The binder covers a surface of a DUF2911 domain-containing protein from unclassified Gemmatimonadota. This surface is built mostly from loops, with a stretch of helix alongside, and it mixes arginines and glutamines with nonpolar side chains such as tryptophan, valine and proline.

The target sequence is: MRIAWPLAAVMLAAAPPGSSQAAPFTCWIRGAADQLAQRQSPLDSTAVEMAGATVKVCYGRPSARGRKIMGGLVPFGEPWRLGANEATTIHVPFAAELAGVRVGAGTYTLYTIPGESRWQIAVNRGVQRWGVPIDEPVRAQDVGAGTVAVEKLDKDVETLTLKFAPVTEGGGATELVVEWEKTRVRIPVRRVGS

The starting design, an 87-residue minibinder, is: MDEKLKKAMENTIKELEKYGVKVEITDSALETGEKIADGLAEVKKKHPDFKKKPAKEFFHAMLEYYFKYGDKELIKLIFKLDRLLYA

The two are predicted to dock like this:
Amino acid sequence: MRIAWPLAAVMLAAAPPGSSQAAPFTCWIRGAADQLAQRQSPLDSTAVEMAGATVKVCYGRPSARGRKIMGGLVPFGEPWRLGANEATTIHVPFAAELAGVRVGAGTYTLYTIPGESRWQIAVNRGVQRWGVPIDEPVRAQDVGAGTVAVEKLDKDVETLTLKFAPVTEGGGATELVVEWEKTRVRIPVRRVGS
Amino acid sequence: MDEKLKKAMENTIKELEKYGVKVEITDSALETGEKIADGLAEVKKKHPDFKKKPAKEFFHAMLEYYFKYGDKELIKLIFKLDRLLYA
Repeated sequence: MRIAWPLAAVMLAAAPPGSSQAAPFTCWIRGAADQLAQRQSPLDSTAVEMAGATVKVCYGRPSARGRKIMGGLVPFGEPWRLGANEATTIHVPFAAELAGVRVGAGTYTLYTIPGESRWQIAVNRGVQRWGVPIDEPVRAQDVGAGTVAVEKLDKDVETLTLKFAPVTEGGGATELVVEWEKTRVRIPVRRVGS
Repeated sequence: MDEKLKKAMENTIKELEKYGVKVEITDSALETGEKIADGLAEVKKKHPDFKKKPAKEFFHAMLEYYFKYGDKELIKLIFKLDRLLYA
């Protein structure tokens, strides 16, 4: 008489579907979160995975609303906060190049000086501030600047949109793509190898 | 009222007066600020070349006042002024 023990199957927990979670980096705002619903330019973010780490941008999203933006409300040759309300920030969890500007891991502000055919992209240490003014005390915190070409769009993008392009070569490079009205620029974002 | 904010309001009101808009400063930063914002919206619509520097200085003084005192009633005015004066 043999007693067969039922084999207990040890079920390993299945990996979560999709396999990744966005890293928790919270966009800074000035004041309490209950004011966010009152904004005409909503706070938003965009993120990308680069070599297992998350790069995230926080920005306010203004809409054109029948206004002429580039060359109008935003004069060419003048600083523009690349957003609305609080300063536009990029969090990099590693050493990186932003528009060719070398930075260590941390959070930086991106602001711009739009031109008709090219934009300057400034990388700045002044985080946790309102996005204007971009005056001498703010500019004194510039790390550096790069230049990117303007591309023209066939259709208007009504609301400022920032998105990352697909990451290339083993997580080494992407672009932060900026679109508003008929203007697109591509801001290179590169992980620095160690 | 904060003296920096009051001065910035006065300078902006003087600029608005050039276009027939009159605003009286009261003891309420919110009340005065809303009337200034209404005047700016009207003048900006009719006179796109309106000199904006005094209004931008007023906005930054209002921002500093808001950050210092935390008056939640001012936040809607802050957003309105930002939109009127910046992209």

All structures here are computed, and every verdict on binding is a prediction drawn from the modeled interface, with nothing measured.

The binder meets the target through its third and fourth helices and its C-terminal end. From helix 3, F59, L63 and F67 rest against the target's W130, while H60 lies against the target's V132 and P133. From helix 4, I75, F79, D82 and R83 run along a more polar stretch that includes the target's Q35, R39, Q40, R65 and R81. Each round changes the running best, which at first is the starting design, and is judged against it.

Round 1 makes K52E/A87L, and the predicted effect is strongly negative. The binder's K52, in helix 3, has no steady contact with the target. Its terminal A87 nestles against the target's L73, W80 and W180 and forms a backbone hydrogen bond to the target's R81. The variant cannot be placed on the target with confidence, so there are no new contacts to compare. Leucine may be too bulky for the alanine's site, but the charge reversal at position 52 could also contribute. Neither change is kept.

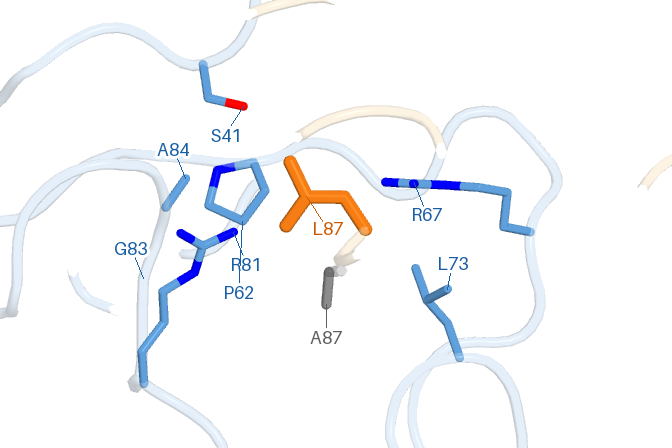
A87L, with the variant laid onto the earlier design's pose, showing the old side chain in gray, the new one in orange and target residues including L73, R81 and A84 in blue. The close-ups each come from a single predicted structure, whose polar contacts are dashed; a bond that most other predictions lack is treated as absent in the text.

In round 2, I75V has a negative predicted effect. The binder's I75, in helix 4, packs against the target's Q35, whereas valine, one carbon smaller, only grazes it. The binder's F59 also loses its contact with the target's W130. In this design the shorter side chain seems to loosen the fit, and isoleucine stays.

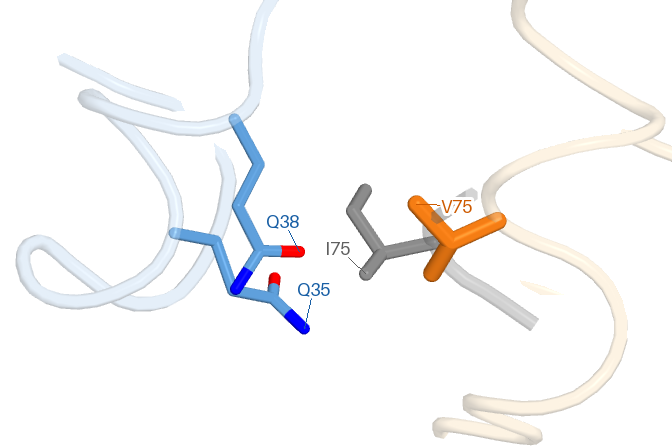
I75V beside the target's Q35 and Q38.

Round 3 introduces R83H, with a positive predicted effect. The binder's R83, in helix 4, hydrogen bonds to the target's Q40, but it also lies against the target's R65, bringing like charges together. Histidine gives up that hydrogen bond, packs against both residues and preserves a backbone hydrogen bond to the target's R67. Nearby, the binder's F79 exchanges contact with the target's N85 for Q35, and the binder's D82 now packs on the target's W130.

Histidine is mostly uncharged at neutral pH, so relief of repulsion is a likely explanation, apparently worth more than the lost bond. The R83H design becomes the running best.

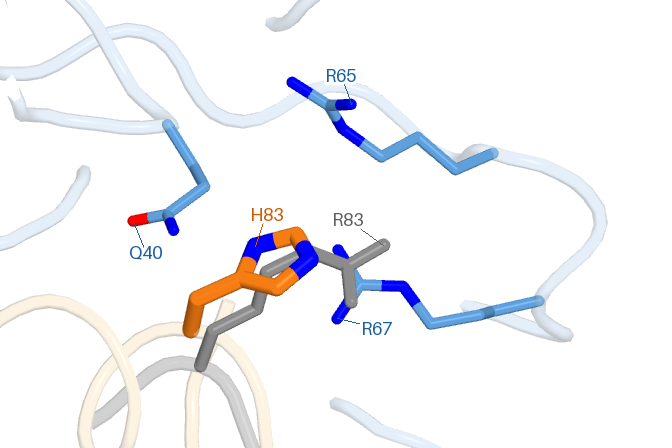
R83H among the target's Q40, R65 and R67.

Round 4 applies I75V to this new background, where the predicted effect is neutral. This time the binder's valine packs against the target's Q35 just as isoleucine does. The cost of the smaller side chain may therefore depend on how the rest of the helix is seated. With nothing gained, the running best keeps I75.

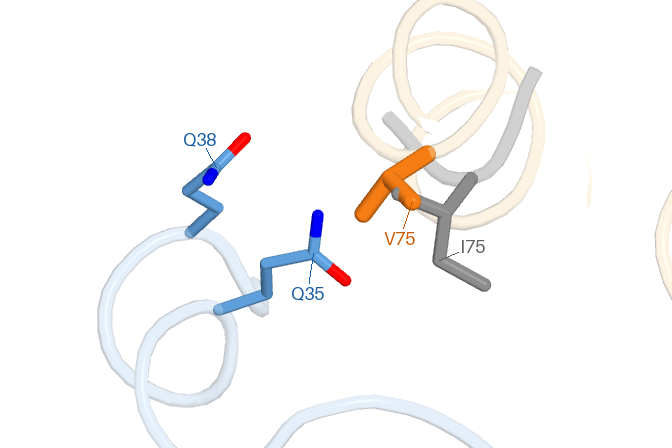
I75V in the R83H design, with the target's Q35 and Q38.

For D82L, in round 5, the predicted effect is sharply negative. The binder's D82, in helix 4, forms a salt bridge with the target's R81, hydrogen bonds to the target's N85 and W130, and packs against that tryptophan. With leucine, no reliable bound arrangement emerges. Leucine has a similar branched shape, but it carries no charge and its side chain cannot accept hydrogen bonds. The carboxylate thus appears to anchor the interface, and D82 is retained.

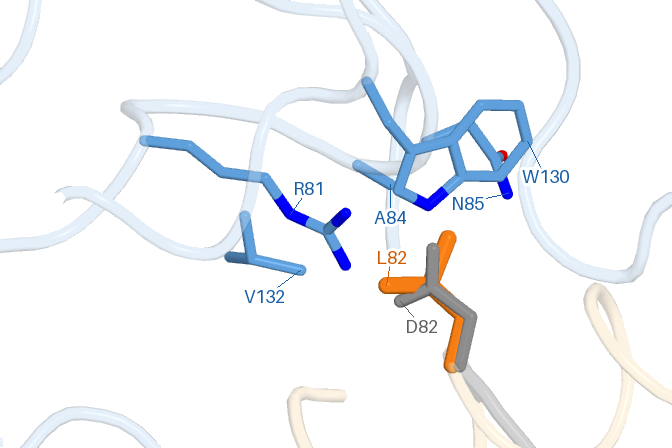
D82L near the target's R81, N85 and W130, with the variant laid onto the earlier design's pose.

Round 6 tests A87D, and the predicted effect is negative. In the model of the running best, the binder's A87 only brushes the target's P62, L73, R81, G83 and A84. Aspartate hydrogen bonds to the target's S41, packs on P62 and makes a backbone hydrogen bond to R67, while the binder's Y66 gains contact with the target's R30. However, the binder's H83 loses both its packing on the target's R65 and its own backbone bond to R67. The larger terminal residue seems to win its contacts at the histidine's expense, and the change is dropped.

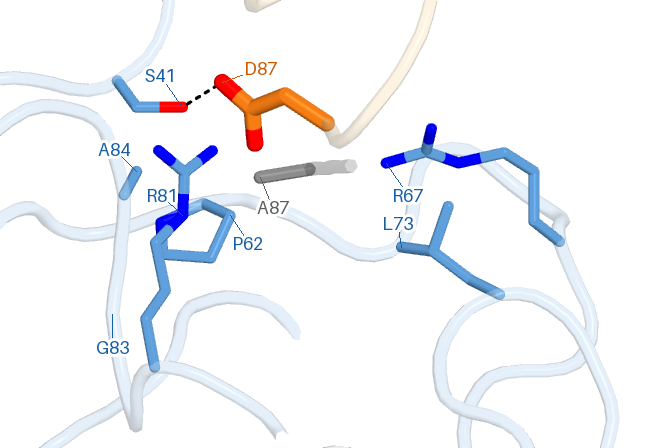
A87D with target residues including S41, P62 and R67.

The pair L85Y/A87V comes in round 7, and its predicted effect is large and negative. The binder's L85, in helix 4, makes glancing contact with the target's L73, and tyrosine finds no steady partner. Valine at position 87 packs against the target's L73 and W180, more firmly than alanine does here, while the binder's F79 loses touch with the target's Q35. These modest shifts do not explain so large a loss, and the blame cannot be assigned to either change. Both are discarded.

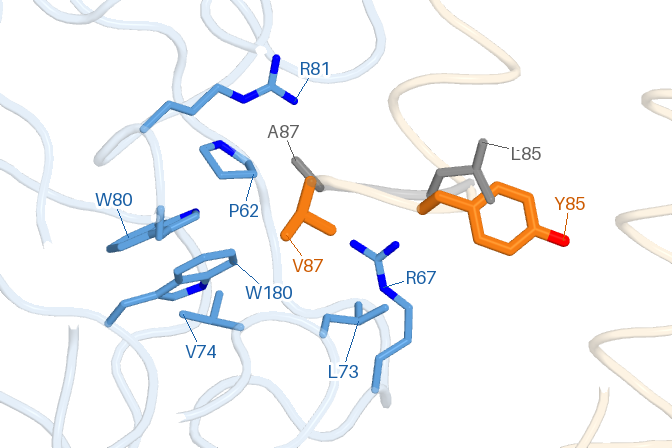
L85Y/A87V with target residues including L73, W80 and W180.

Round 8 makes H60W, for a neutral predicted effect. The binder's H60, in helix 3, rests on the target's P133, and tryptophan does the same. Aromatic rings often stack well on proline, but the larger ring picks up no additional partner here. H60 remains.

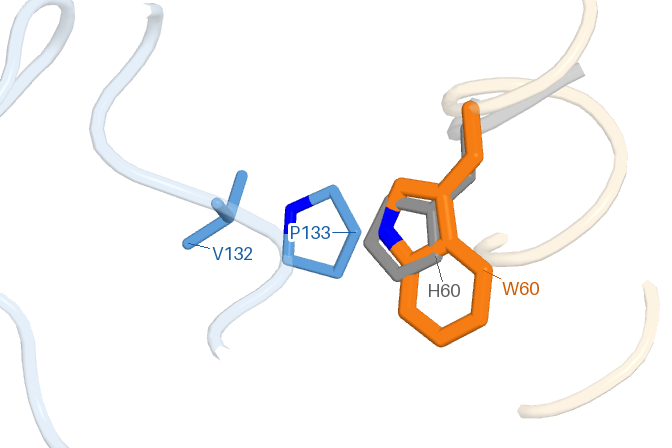
H60W next to the target's V132 and P133.

In round 9 the change is A87L alone, and the predicted effect is negative. In place of alanine's light contacts, the binder's leucine packs on the target's P62 and A84 and forms a backbone hydrogen bond to R67. As with aspartate, the binder's H83 loses its hold on the target's R65 and R67, and the binder's F79 also loses the target's Q35. A charged and a nonpolar replacement produce much the same disturbance, which suggests that size is the difficulty at this position. The running best is unchanged.

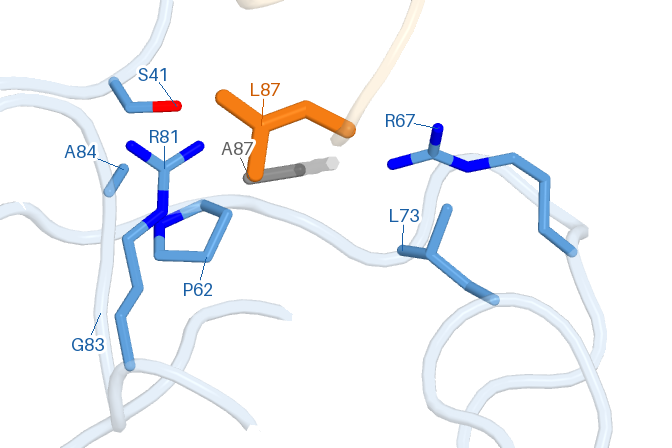
A87L with target residues including P62, R67 and A84.

Round 10 brings F79Y, whose predicted effect is positive. The binder's F79, in helix 4, packs against the target's Q35, Q38, R39 and W130. Tyrosine lets go of Q35, keeps the others and adds a hydrogen bond to R39. The binder's F67 also gains a backbone hydrogen bond to the target's R30. Tyrosine probably suits this partly polar site because it keeps the ring for packing and adds a hydroxyl group. The running best now carries R83H/F79Y.

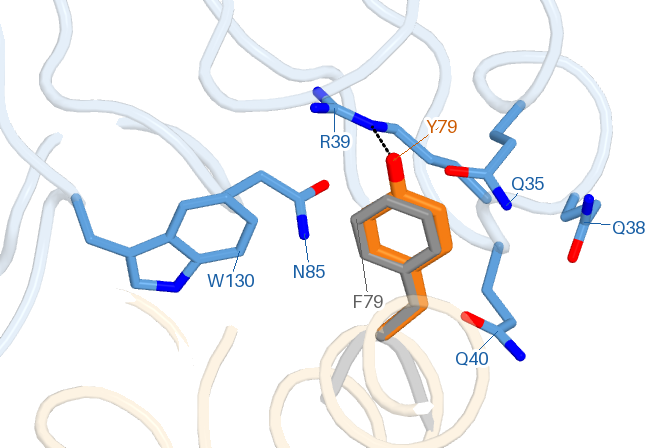
F79Y among target residues including Q38, R39 and W130.

With D82L/H83F, in round 11, the predicted effect is strongly negative. The change at 82 removes the binder's salt bridge to the target's R81 and its hydrogen bond to W130. The change at 83 replaces the histidine that packs on the target's Q40 and R65. The model finds no trustworthy placement for this variant. Since D82L alone had the same result, the round says little about phenylalanine at 83, and neither change is adopted.

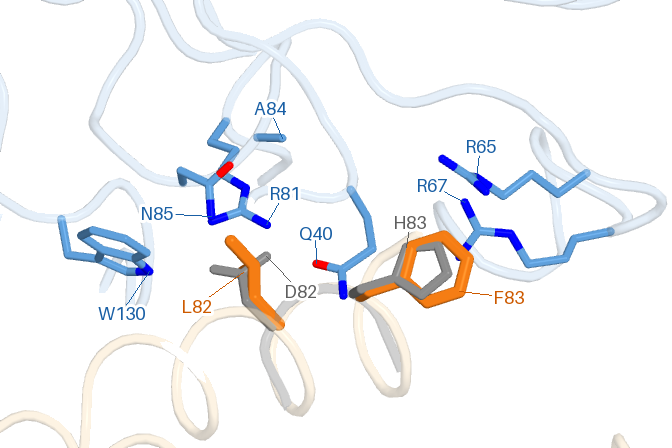
D82L/H83F near the target's Q40, R65, R81 and W130, with the variant laid onto the earlier design's pose.

Round 12 tries H60L, and the predicted effect is neutral. Leucine keeps the binder's contact with the target's P133 and extends it to V132. A nonpolar side chain is a reasonable match for these residues, yet the added packing brings no clear benefit. Taken with H60W, this suggests a tolerant position, and histidine is left in place.

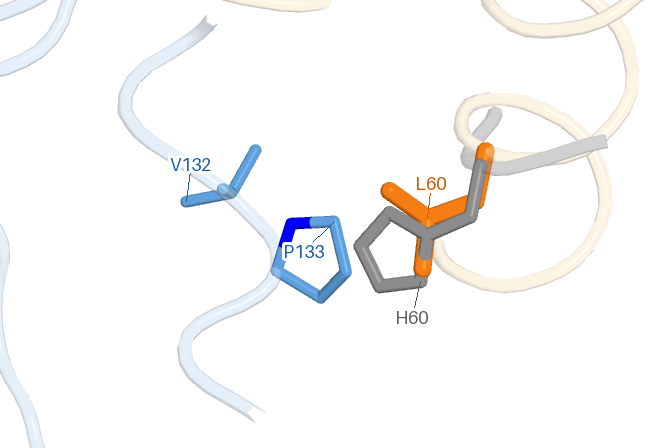
H60L against the target's V132 and P133.

Y79E follows in round 13, with a negative predicted effect. Glutamate still packs on the target's R39 and W130 and forms a salt bridge with R39 in place of tyrosine's hydrogen bond, but it loses the target's Q38. Elsewhere, the binder's Y66 and I75 gain contact with the target's R30 and W130, respectively. The binder's H83 gains a hydrogen bond to the target's Q40 but stops packing on R65. The salt bridge seems unable to make up for the broad surface of an aromatic ring, so Y79 stays.

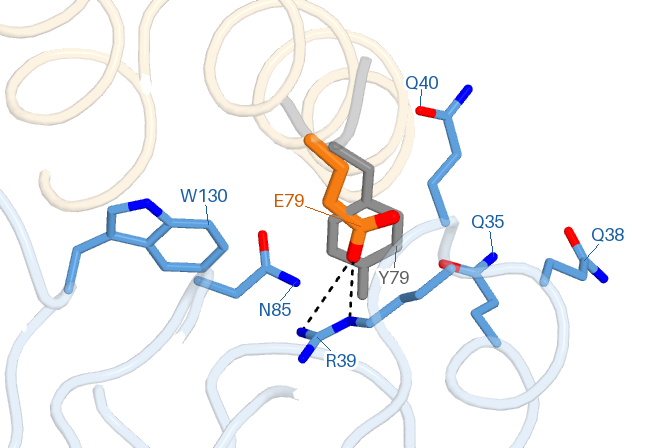
Y79E with target residues including Q38, R39 and W130.

Round 14 combines K44G/Y66R, and the predicted effect is neutral. The binder's position 44, in helix 2, has no steady target contact as either lysine or glycine. Its Y66, in helix 3, just reaches the target's R30 and G31, and arginine makes no lasting contact.

Other contacts shift in both directions. The binder's F59 gains the target's W130, and its K72 and Y79 gain the target's Q35. Meanwhile the binder's F67 loses its contacts with the target's R30 backbone and W130, and the binder's H83 loses its backbone bond to the target's R67. These shifts may roughly cancel, and the pair is not carried forward.

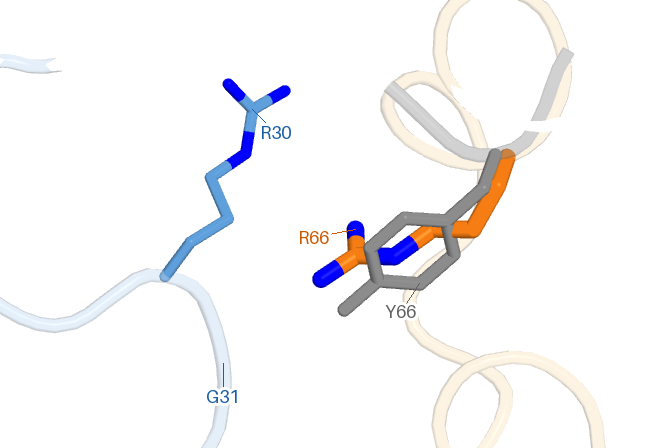
Y66R near the target's R30 and G31.

In round 15, I75K has a severely negative predicted effect. The binder's isoleucine packs on the target's Q35, while the lysine variant yields no dependable complex. A long, positively charged side chain may be hard to accommodate on this arginine-rich surface, although without a reliable structure the cause is uncertain. I75 is kept.

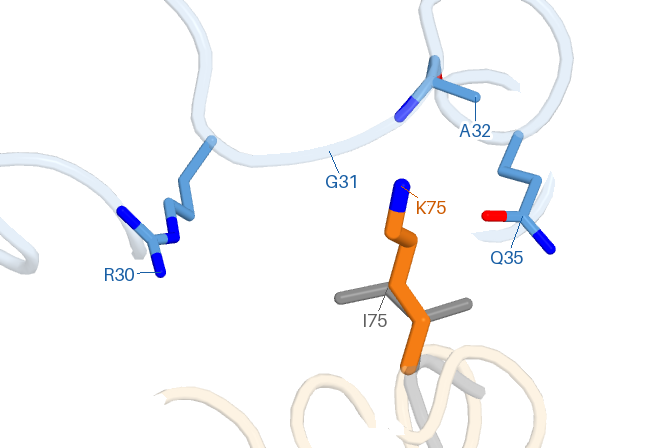
I75K near the target's R30, G31, A32 and Q35, with the variant laid onto the earlier design's pose.

Round 16 makes K80E/A87G, and the predicted effect is positive. The binder's K80, in helix 4, scarcely reaches the target's Q40, whereas glutamate hydrogen bonds to it. In the running best, the binder's A87 lies against the target's L73, W80 and W180, with a backbone hydrogen bond to R81. Glycine gives these up and forms a backbone hydrogen bond to the target's S41.

Glutamate may suit the positive surroundings better than lysine, and glycine may let the chain end settle without disturbing the binder's H83. Neither change is tested alone, so the credit belongs to the pair, and both are kept.

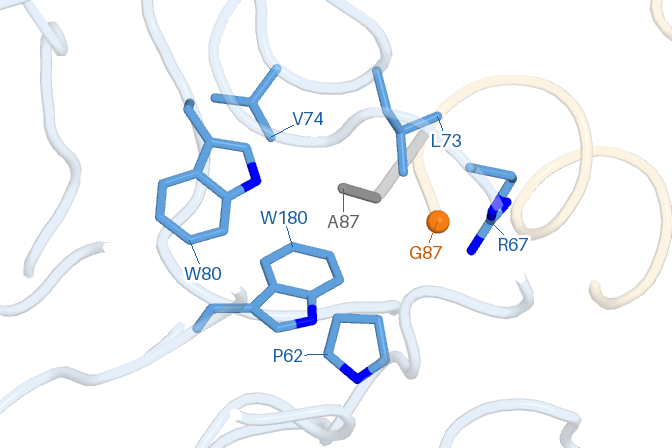
A87G with target residues including L73, W80 and W180.

The best design overall carries F79Y/K80E/R83H/A87G. Its modeled interface is confident, and it is predicted to bind far better than the starting design.

Its sequence is: MDEKLKKAMENTIKELEKYGVKVEITDSALETGEKIADGLAEVKKKHPDFKKKPAKEFFHAMLEYYFKYGDKELIKLIYELDHLLYG

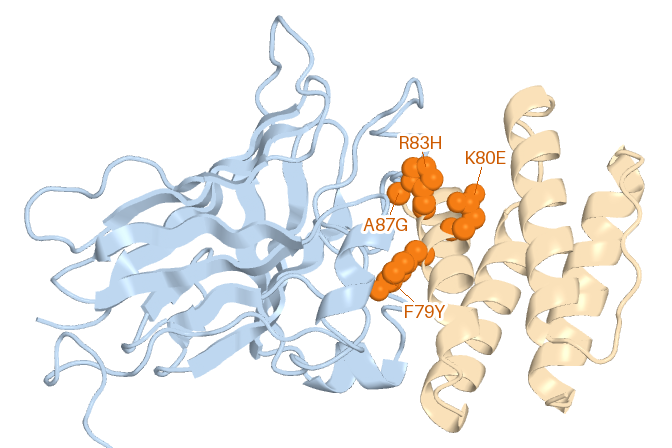
The whole final complex, with the target in pale blue, the binder in pale orange and the side chains that differ from the start as orange spheres.

For this target, the predictions favor a binder that surrounds the target's W130 with nonpolar side chains and meets the neighboring arginines with acidic or neutral ones. In the final model, the binder's L63, F67, I78 and Y79 pack on that tryptophan, while its F59 and Y86 cover the target's V132. Helix 4 supplies the most telling preferences. Position 82 favors aspartate, paired with the target's R81 and W130. Position 79 favors an aromatic ring, best of all tyrosine, which also hydrogen bonds to the target's R39. Position 83 favors histidine over arginine beside the target's R65, and position 75 favors a branched nonpolar side chain against the target's Q35, with isoleucine the safer choice. Glutamate at 80 and glycine at 87 are favored together, while position 60 accepts histidine, tryptophan or leucine.

The predictions argue against removing the acid at 82, placing a positive charge at 75 or 83, trading the ring at 79 for a salt bridge, or ending the chain with a residue larger than alanine.